Minibinder design against an Acinetobacter Knr4/Smi1-like protein

The binder covers a surface made largely of loops and strands on a Knr4/Smi1-like domain-containing protein from Acinetobacter. Acidic side chains, exposed backbone and small hydrophobic patches share this surface.

Target sequence: MPYQNLNIMYDFGPIDVEVIENFEQDKKINFPLSYKNLMTCHNGVQFIENSFEYSDSNNEIGESSIGFCCFGKELGGDHIENCQDQDIYGQDRIVIFGLNGCGDYIGFDYRSDVNNPKVVLMYHDQYIKDQHGQPKLKLVEVSDSFDNFLSLLR

Starting binder: SKRERIRAEVDTIYREAAEAGYTLDEIIDLVFERARNRPEFREVYGPAFGEASDDHVRRIVRQAVFEAAARARR

Folding the sequences together gives this model.
């Protein structure tokens, strides 16, 4: 399992994979298999190794972190259904799956491929304008796949 | 930066409250109460487009506290 070397500090435990599959059907996407396997066993997981580096838009090293959103109605959890607010981040074909402690979003970027998303960081406090002048949050690519993203955690 | 100062403050609250025997839920409540009335927390945690609801701030505070807990264990 790609996450077997990561230490779990907290999770909501296992869930029925049908809950995740219903979300995929509603969003018309396919989650990476390793993400789905992880969340099925460790819903809303918080790893001790939750930090990652990335190359920002200025080609400088940025650092961020991730806590995973949870499926279902877990008391006190960051429910993934509540994280999908296009009015806040202004970007189609991004599915938010994580948050950091500064309010930034970590998401699956399906804009190029509904089956093999990239992992992106969306800054909650920085925006750009689209071709119609509408604001959307600035994003940067963190990794070309979820499996590679997991390998960045430390 | 404002992000770094807020992170350091959350780390301090976490360490002091954890030493005093507070649960993670109690620490989240402490940080949230400090955040709700301070413009610098609202500025860091608020969305680019509009005002943050209490639910939104509480979600971000929860993640900040989990990050502080992870840092303390590393």
């Amino acid at each position: 399992m790609p996450y077997q070397n990561l230490n779990i500090m907290y999770d909501f435990g296992p869930i029925d994979v049908e809950v995740i599959e219903n979300f995929e059907q509603d969003k018309k996407i396919n989650f990476p298999l390793s993400y789905k396997n992880l969340m099925t066993c460790h819903n809303g997981v918080q790893f001790i190794e939750n930090s990652f580096e990335y190359s920002d838009s200025n080609n400088e090293i940025g650092e961020s972190s991730i806590g995973f959103c949870c499926f279902g109605k877990e008391l006190g959890g960051d429910h993934i259904e509540n994280c999908q607010d296009q009015d806040i981040y202004g970007q189609d074909r991004i599915v938010i799956f994580g948050l950091n402690g500064c309010g930034d979003y970590i998401g699956f970027d399906y804009r190029s491929d509904v089956n093999n998303p990239k992992v992106v960081l969306m800054y909650h406090d920085q925006y750009i304008k689209d071709q119609h002048g509408q604001p959307k949050l600035k994003l940067v690519e963190v990794s070309d796949s979820f499996d590679n993203f997991l390998s960045l955690l430390r | 930066s404002k992000r770094e100062r807020i992170r350091a403050e959350v780390d301090t609250i976490y360490r002091e409250a954890a030493e005093a025997g507070y649960t993670l839920d109690e620490i989240i409540d402490l940080v949230f109460e400090r955040a709700r009335n301070r413009p610098e927390f609202r500025e860091v945690y608020g969305p680019a487009f509009g005002e943050a609801s209490d639910d939104h701030v509480r979600r971000i505070v929860r993640q900040a506290v989990f990050e502080a807990a992870a840092r303390a264990r590393r």

The binder's fourth helix supplies most contacts, with others from helices 1 and 3, the loop after helix 3 and the C-terminus. All structures here are models, and every statement about binding is a prediction drawn from them, not a measurement. Each trial applies swaps to the working design, the best so far, and is compared with it.

1. Ile60Leu and Ala70Leu, both in helix 4, are predicted to destabilize the complex and are dropped. Leu70 reaches beyond target Ile48 to Met9 and Asn50, while Leu60 trades target Gly101 and Cys102 for Leu99. Binder Ala69 also loses target Met9, so the added bulk may disturb neighboring packing.

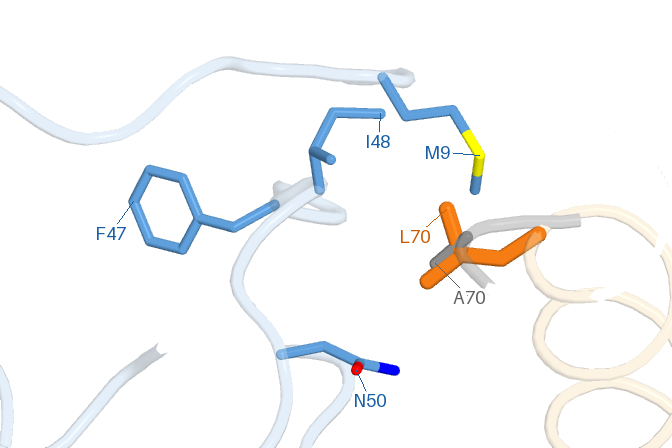
Ala70Leu beside target Met9, Phe47, Ile48 and Asn50, with the old side chain gray, the new one orange and target residues blue. The close-ups each come from a single predicted structure, whose polar contacts are dashed; the text goes by what most predictions agree on, which may be fewer bonds.

2. With Phe66Leu and Glu67Asp in helix 4, predicted affinity rises, and both enter the working design. Leu66 keeps target Gln46 but gives up Met9 and Tyr10. Asp67 retains hydrogen bonds to target Ser65 and the Gly101 backbone and adds one to Asn50. The shorter acid may fit this polar site better, though neither swap is tested alone.

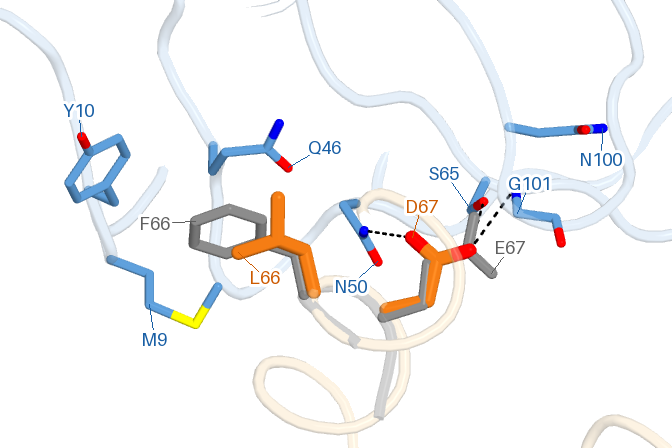
Phe66Leu and Glu67Asp with target Met9, Tyr10, Gln46, Asn50, Ser65 and Gly101.

3. Arg62Met and Arg73Ala in helix 4 are disfavored by the calculation and discarded. Arg62 forms a salt bridge with target Asp78 and a hydrogen bond to the Gly76 backbone, and methionine supplies neither. Ala73 still touches target Ile48 but falls short of Met9. Binder Arg59 picks up a salt bridge to Asp78, apparently without making up the loss.

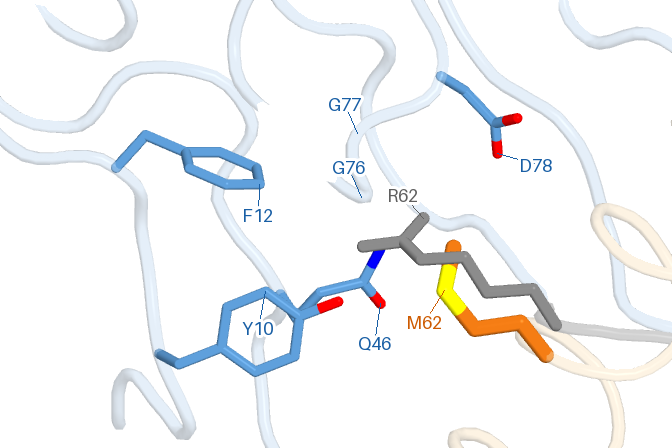
Arg62Met near target Gly76, Gly77 and Asp78.

4. Arg3Asp, Gln63Gly and Asp67Pro make the modelled interaction much weaker and are not kept. The binder cannot be placed reliably, so its new contacts are unknown. In helix 1, Arg3 had paired with target Asp104 and Asp125, which would probably repel an aspartate. Glycine and proline remove hydrogen-bonding side chains and may also unsettle helix 4.

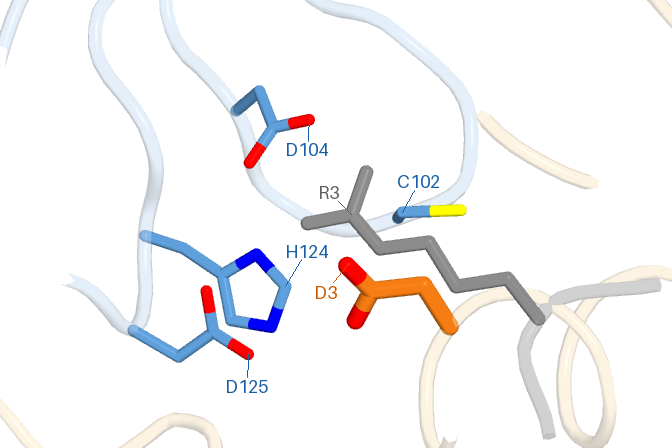
Arg3Asp with target Cys102, Asp104, His124 and Asp125.

5. After Arg3Glu, Arg59Ile and Arg62Leu, predicted affinity falls sharply, and the working design stands. Glu3 puts a negative charge near target Asp125. In helix 4, Ile59 loses the arginine's links to target Asn82, Asp85 and Leu99, while Leu62 only grazes Asp78. Removing three positive charges from an acidic interface is the likely cost.

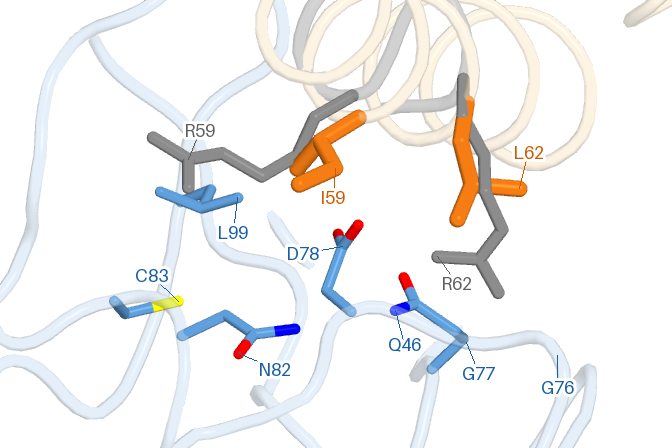
Arg59Ile and Arg62Leu with target Gly76, Asp78, Asn82 and Leu99.

6. Arg7Leu, Tyr45Phe and Arg59Phe weaken the modelled interaction and are set aside. Position 7 in helix 1 exchanges a salt bridge with target Glu63 for contact with Cys102. Phe59 rests against target Asp78 without the arginine's polar bonds. Either ring at position 45 in helix 3 makes little contact, which points to the lost arginines as the cause.

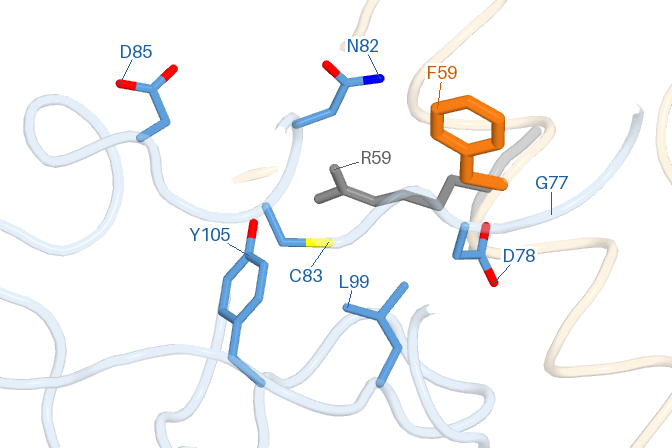
Arg59Phe among target Asp78, Asn82, Asp85 and Leu99.

7. Val44Ala, Arg62Ala and Arg73Asp are strongly disfavored by the calculation, and none is retained. Position 44 in helix 3 bonds to target His124 through its backbone, which alanine preserves. The damage more plausibly comes from Ala62, which lets go of target Gly76 and Asp78, and Asp73, which loses Met9 and sets a charge against hydrophobic Ile48.

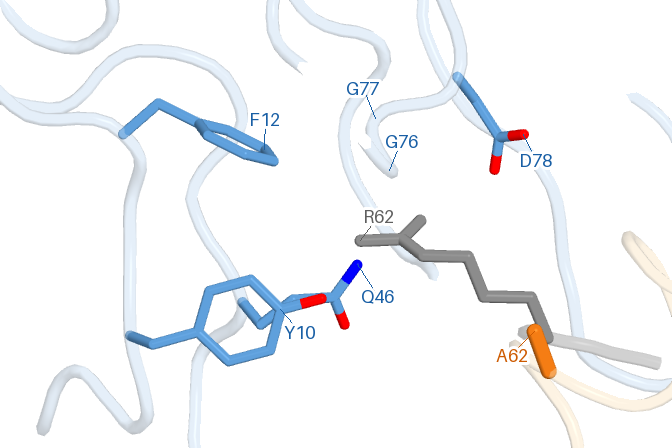
Arg62Ala near target Gly76, Gly77 and Asp78.

8. Val44His, Ala48Leu and His56Phe leave predicted affinity about level and are not adopted. His44 keeps the backbone bond to target His124. In the loop, Leu48 leans on that histidine but loses its own backbone bond to it, as does binder Gly46. Phe56 in helix 4 gains target Ile88, so gains and losses may cancel.

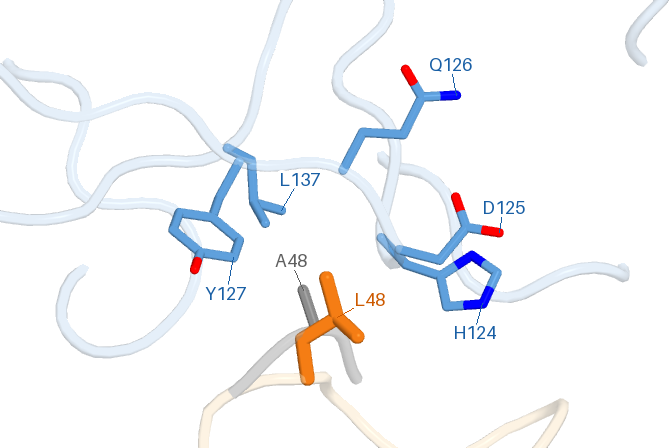
Ala48Leu beside target His124, Asp125 and Tyr127.

9. With Arg62His, Leu66Tyr and Arg73Ile, the modelled interaction is essentially unchanged, and the working design stays. His62 still hydrogen-bonds to target Asp78, Tyr66 adds Met9 and Tyr10, and Ile73 covers Met9 and Ile48 as arginine did. The retained polar bond and extra packing may offset the missing salt bridge.

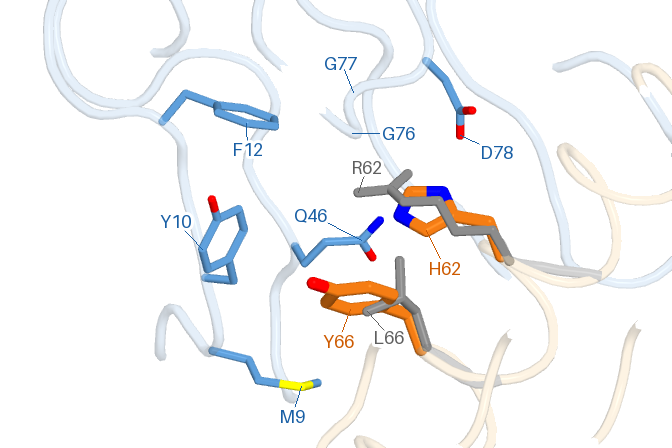
Arg62His and Leu66Tyr with target Met9, Tyr10, Gln46 and Asp78.

10. Arg59Gln, Leu66Gln and Arg74Tyr are predicted to destabilize the complex greatly and are rejected. Gln59 keeps only target Asp78, while Gln66 stays against Gln46. The terminal Arg74 had hydrogen-bonded to target Asn50 and the Ile48 backbone, whereas tyrosine finds no lasting contact. Both arginine losses probably contribute.

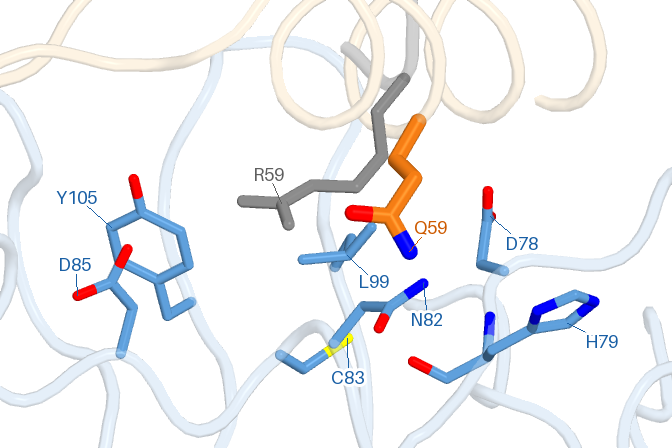
Arg59Gln among target Asp78, Asn82, Asp85 and Leu99.

11. Phe49Asn and Arg59Glu bring a steep fall in predicted affinity and are dropped. From the binder's loop, Phe49 lies on a hydrophobic patch of target Ile88, Tyr127, Pro135 and Leu137, which the small, polar asparagine scarcely reaches. Glu59 sits near the like charge of target Asp78. Lost packing and repulsion could each matter.

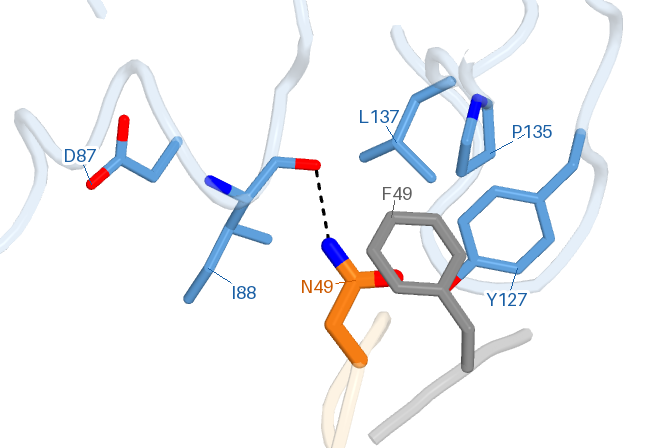
Phe49Asn with target Ile88, Tyr127, Pro135 and Leu137.

12. Arg3Gln and Ala70Val are disfavored by the calculation and go no further. Gln3 forfeits the salt bridges to target Asp104 and Asp125. Val70 adds target Gln46 and Asn50, but binder Arg74 stops resting against Ile48. The new packing seems insufficient to replace the charge pairing.

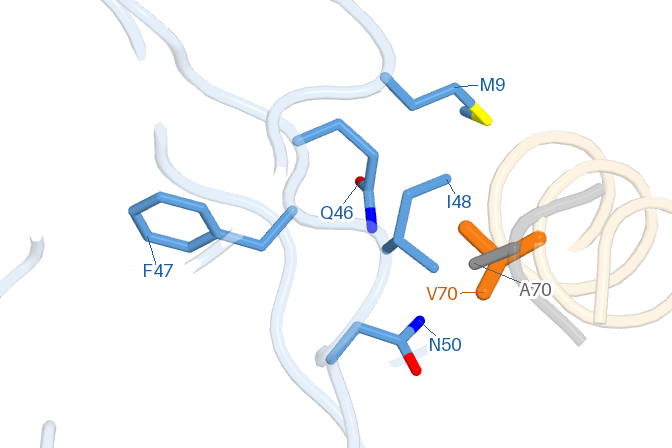
Ala70Val beside target Met9, Gln46, Ile48 and Asn50.

13. Glu40Leu, Val57Leu and Ala69Met are predicted to stabilize the complex, and all join the working design. Positions 40 in helix 3 and 57 in helix 4 have no persistent target contact before or after. Met69, also in helix 4, touches target Met9 as alanine did, and binder Arg3 loses its bond to His124. The contacts do not explain the gain, though fuller burial of Met9 or better packing within the binder might.

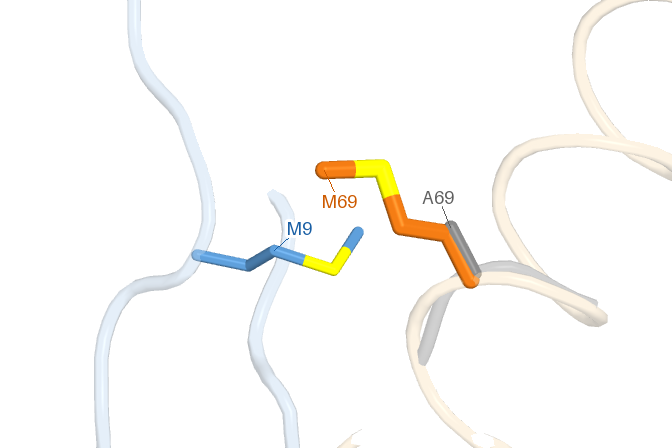
Ala69Met next to target Met9.

14. With Tyr45Leu, Arg62Glu and Gln63Ser, the modelled interaction gets far weaker, so none is kept. Leu45 maintains contact with target Cys102, but Glu62 turns the attraction to Asp78 into a likely repulsion. Ser63 bonds to target Asp78 while abandoning the glutamine's hydrogen bond to Gln46 and its fit against Asn100 and Gly101.

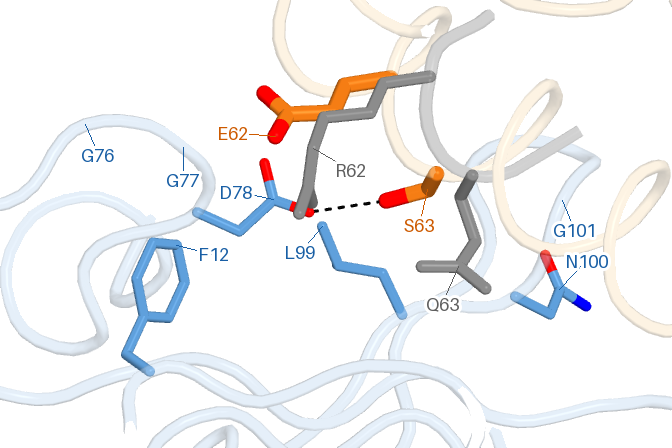
Arg62Glu and Gln63Ser with target Gly76, Asp78, Asn100 and Gly101.

15. Tyr45Trp, His56Trp and Ala64Ser make no clear difference to predicted affinity and are left out. Trp45 stays on target Cys102, and Ser64 in helix 4 stays on Gly101. Trp56 spreads across target Ile88, Tyr105 and His124, where histidine only brushed Tyr105. The contacts leave unclear why this wider coverage brings no gain.

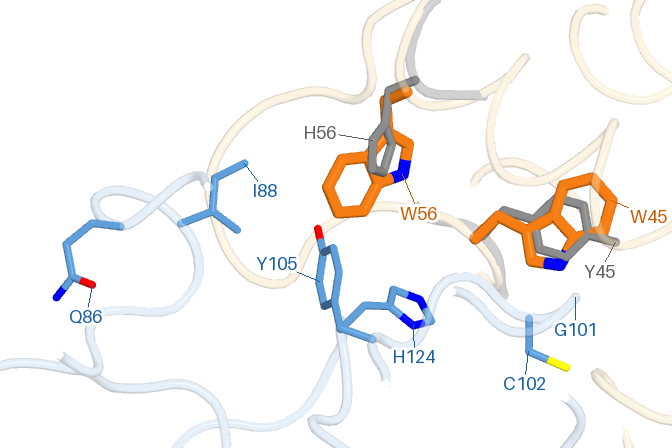
Tyr45Trp and His56Trp with target Ile88, Cys102, Tyr105 and His124.

16. Arg62Lys and Asp67Tyr are heavily disfavored by the calculation and discarded. No dependable bound arrangement emerges, so any explanation is tentative. Lysine keeps the charge but may not span target Gly76 and Asp78 as arginine does, and tyrosine may be too large for the site formed by Asn50, Ser65 and Gly101.

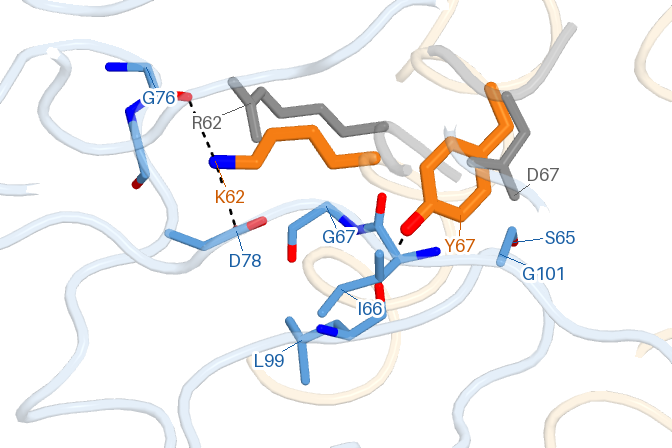
Arg62Lys and Asp67Tyr with target Ser65, Gly76, Asp78 and Gly101.

The best design overall comes from trial 13 and carries Glu40Leu, Val57Leu, Phe66Leu, Glu67Asp and Ala69Met. Its interface is modelled with confidence, and the calculation favors it far above the start.

Final binder: SKRERIRAEVDTIYREAAEAGYTLDEIIDLVFERARNRPLFREVYGPAFGEASDDHLRRIVRQAVLDAMARARR

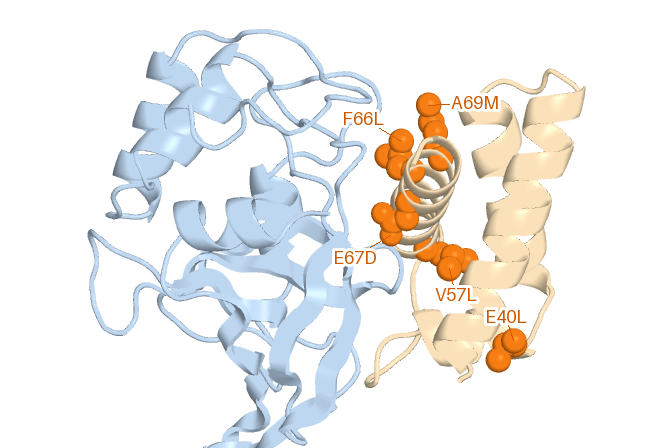
The whole final complex, with the target pale blue, the binder pale orange and side chains that differ from the start as orange spheres.

The predictions favor a binder that meets this target's acidic patches with arginines: Arg3 at target Asp104 and Asp125, and Arg59 and Arg62 around Asp78. Of the replacements tried at these positions, only His62 appears in a design that holds level. They also favor hydrogen bonding from binder Gln63 to target Gln46, from the short Asp67 to target Asn50, Ser65 and Gly101, and from Arg74 to target Ile48 and Asn50.

For packing, the favored pattern places binder Phe49 on target Ile88 and binder Ile60 against target Cys102 and Gly103. Binder Leu66, Met69, a small Ala70 and a side chain with ample hydrocarbon at 73 cover the patch around target Met9 and Ile48. Binder positions 44, 45, 48 and 56 appear more tolerant.

The predictions argue against acids at binder positions 3, 59 and 62, a small polar residue at 49, glycine or serine at 63, proline or tyrosine at 67, and extra bulk at 70. Because every trial combines swaps, each of these preferences is an inference.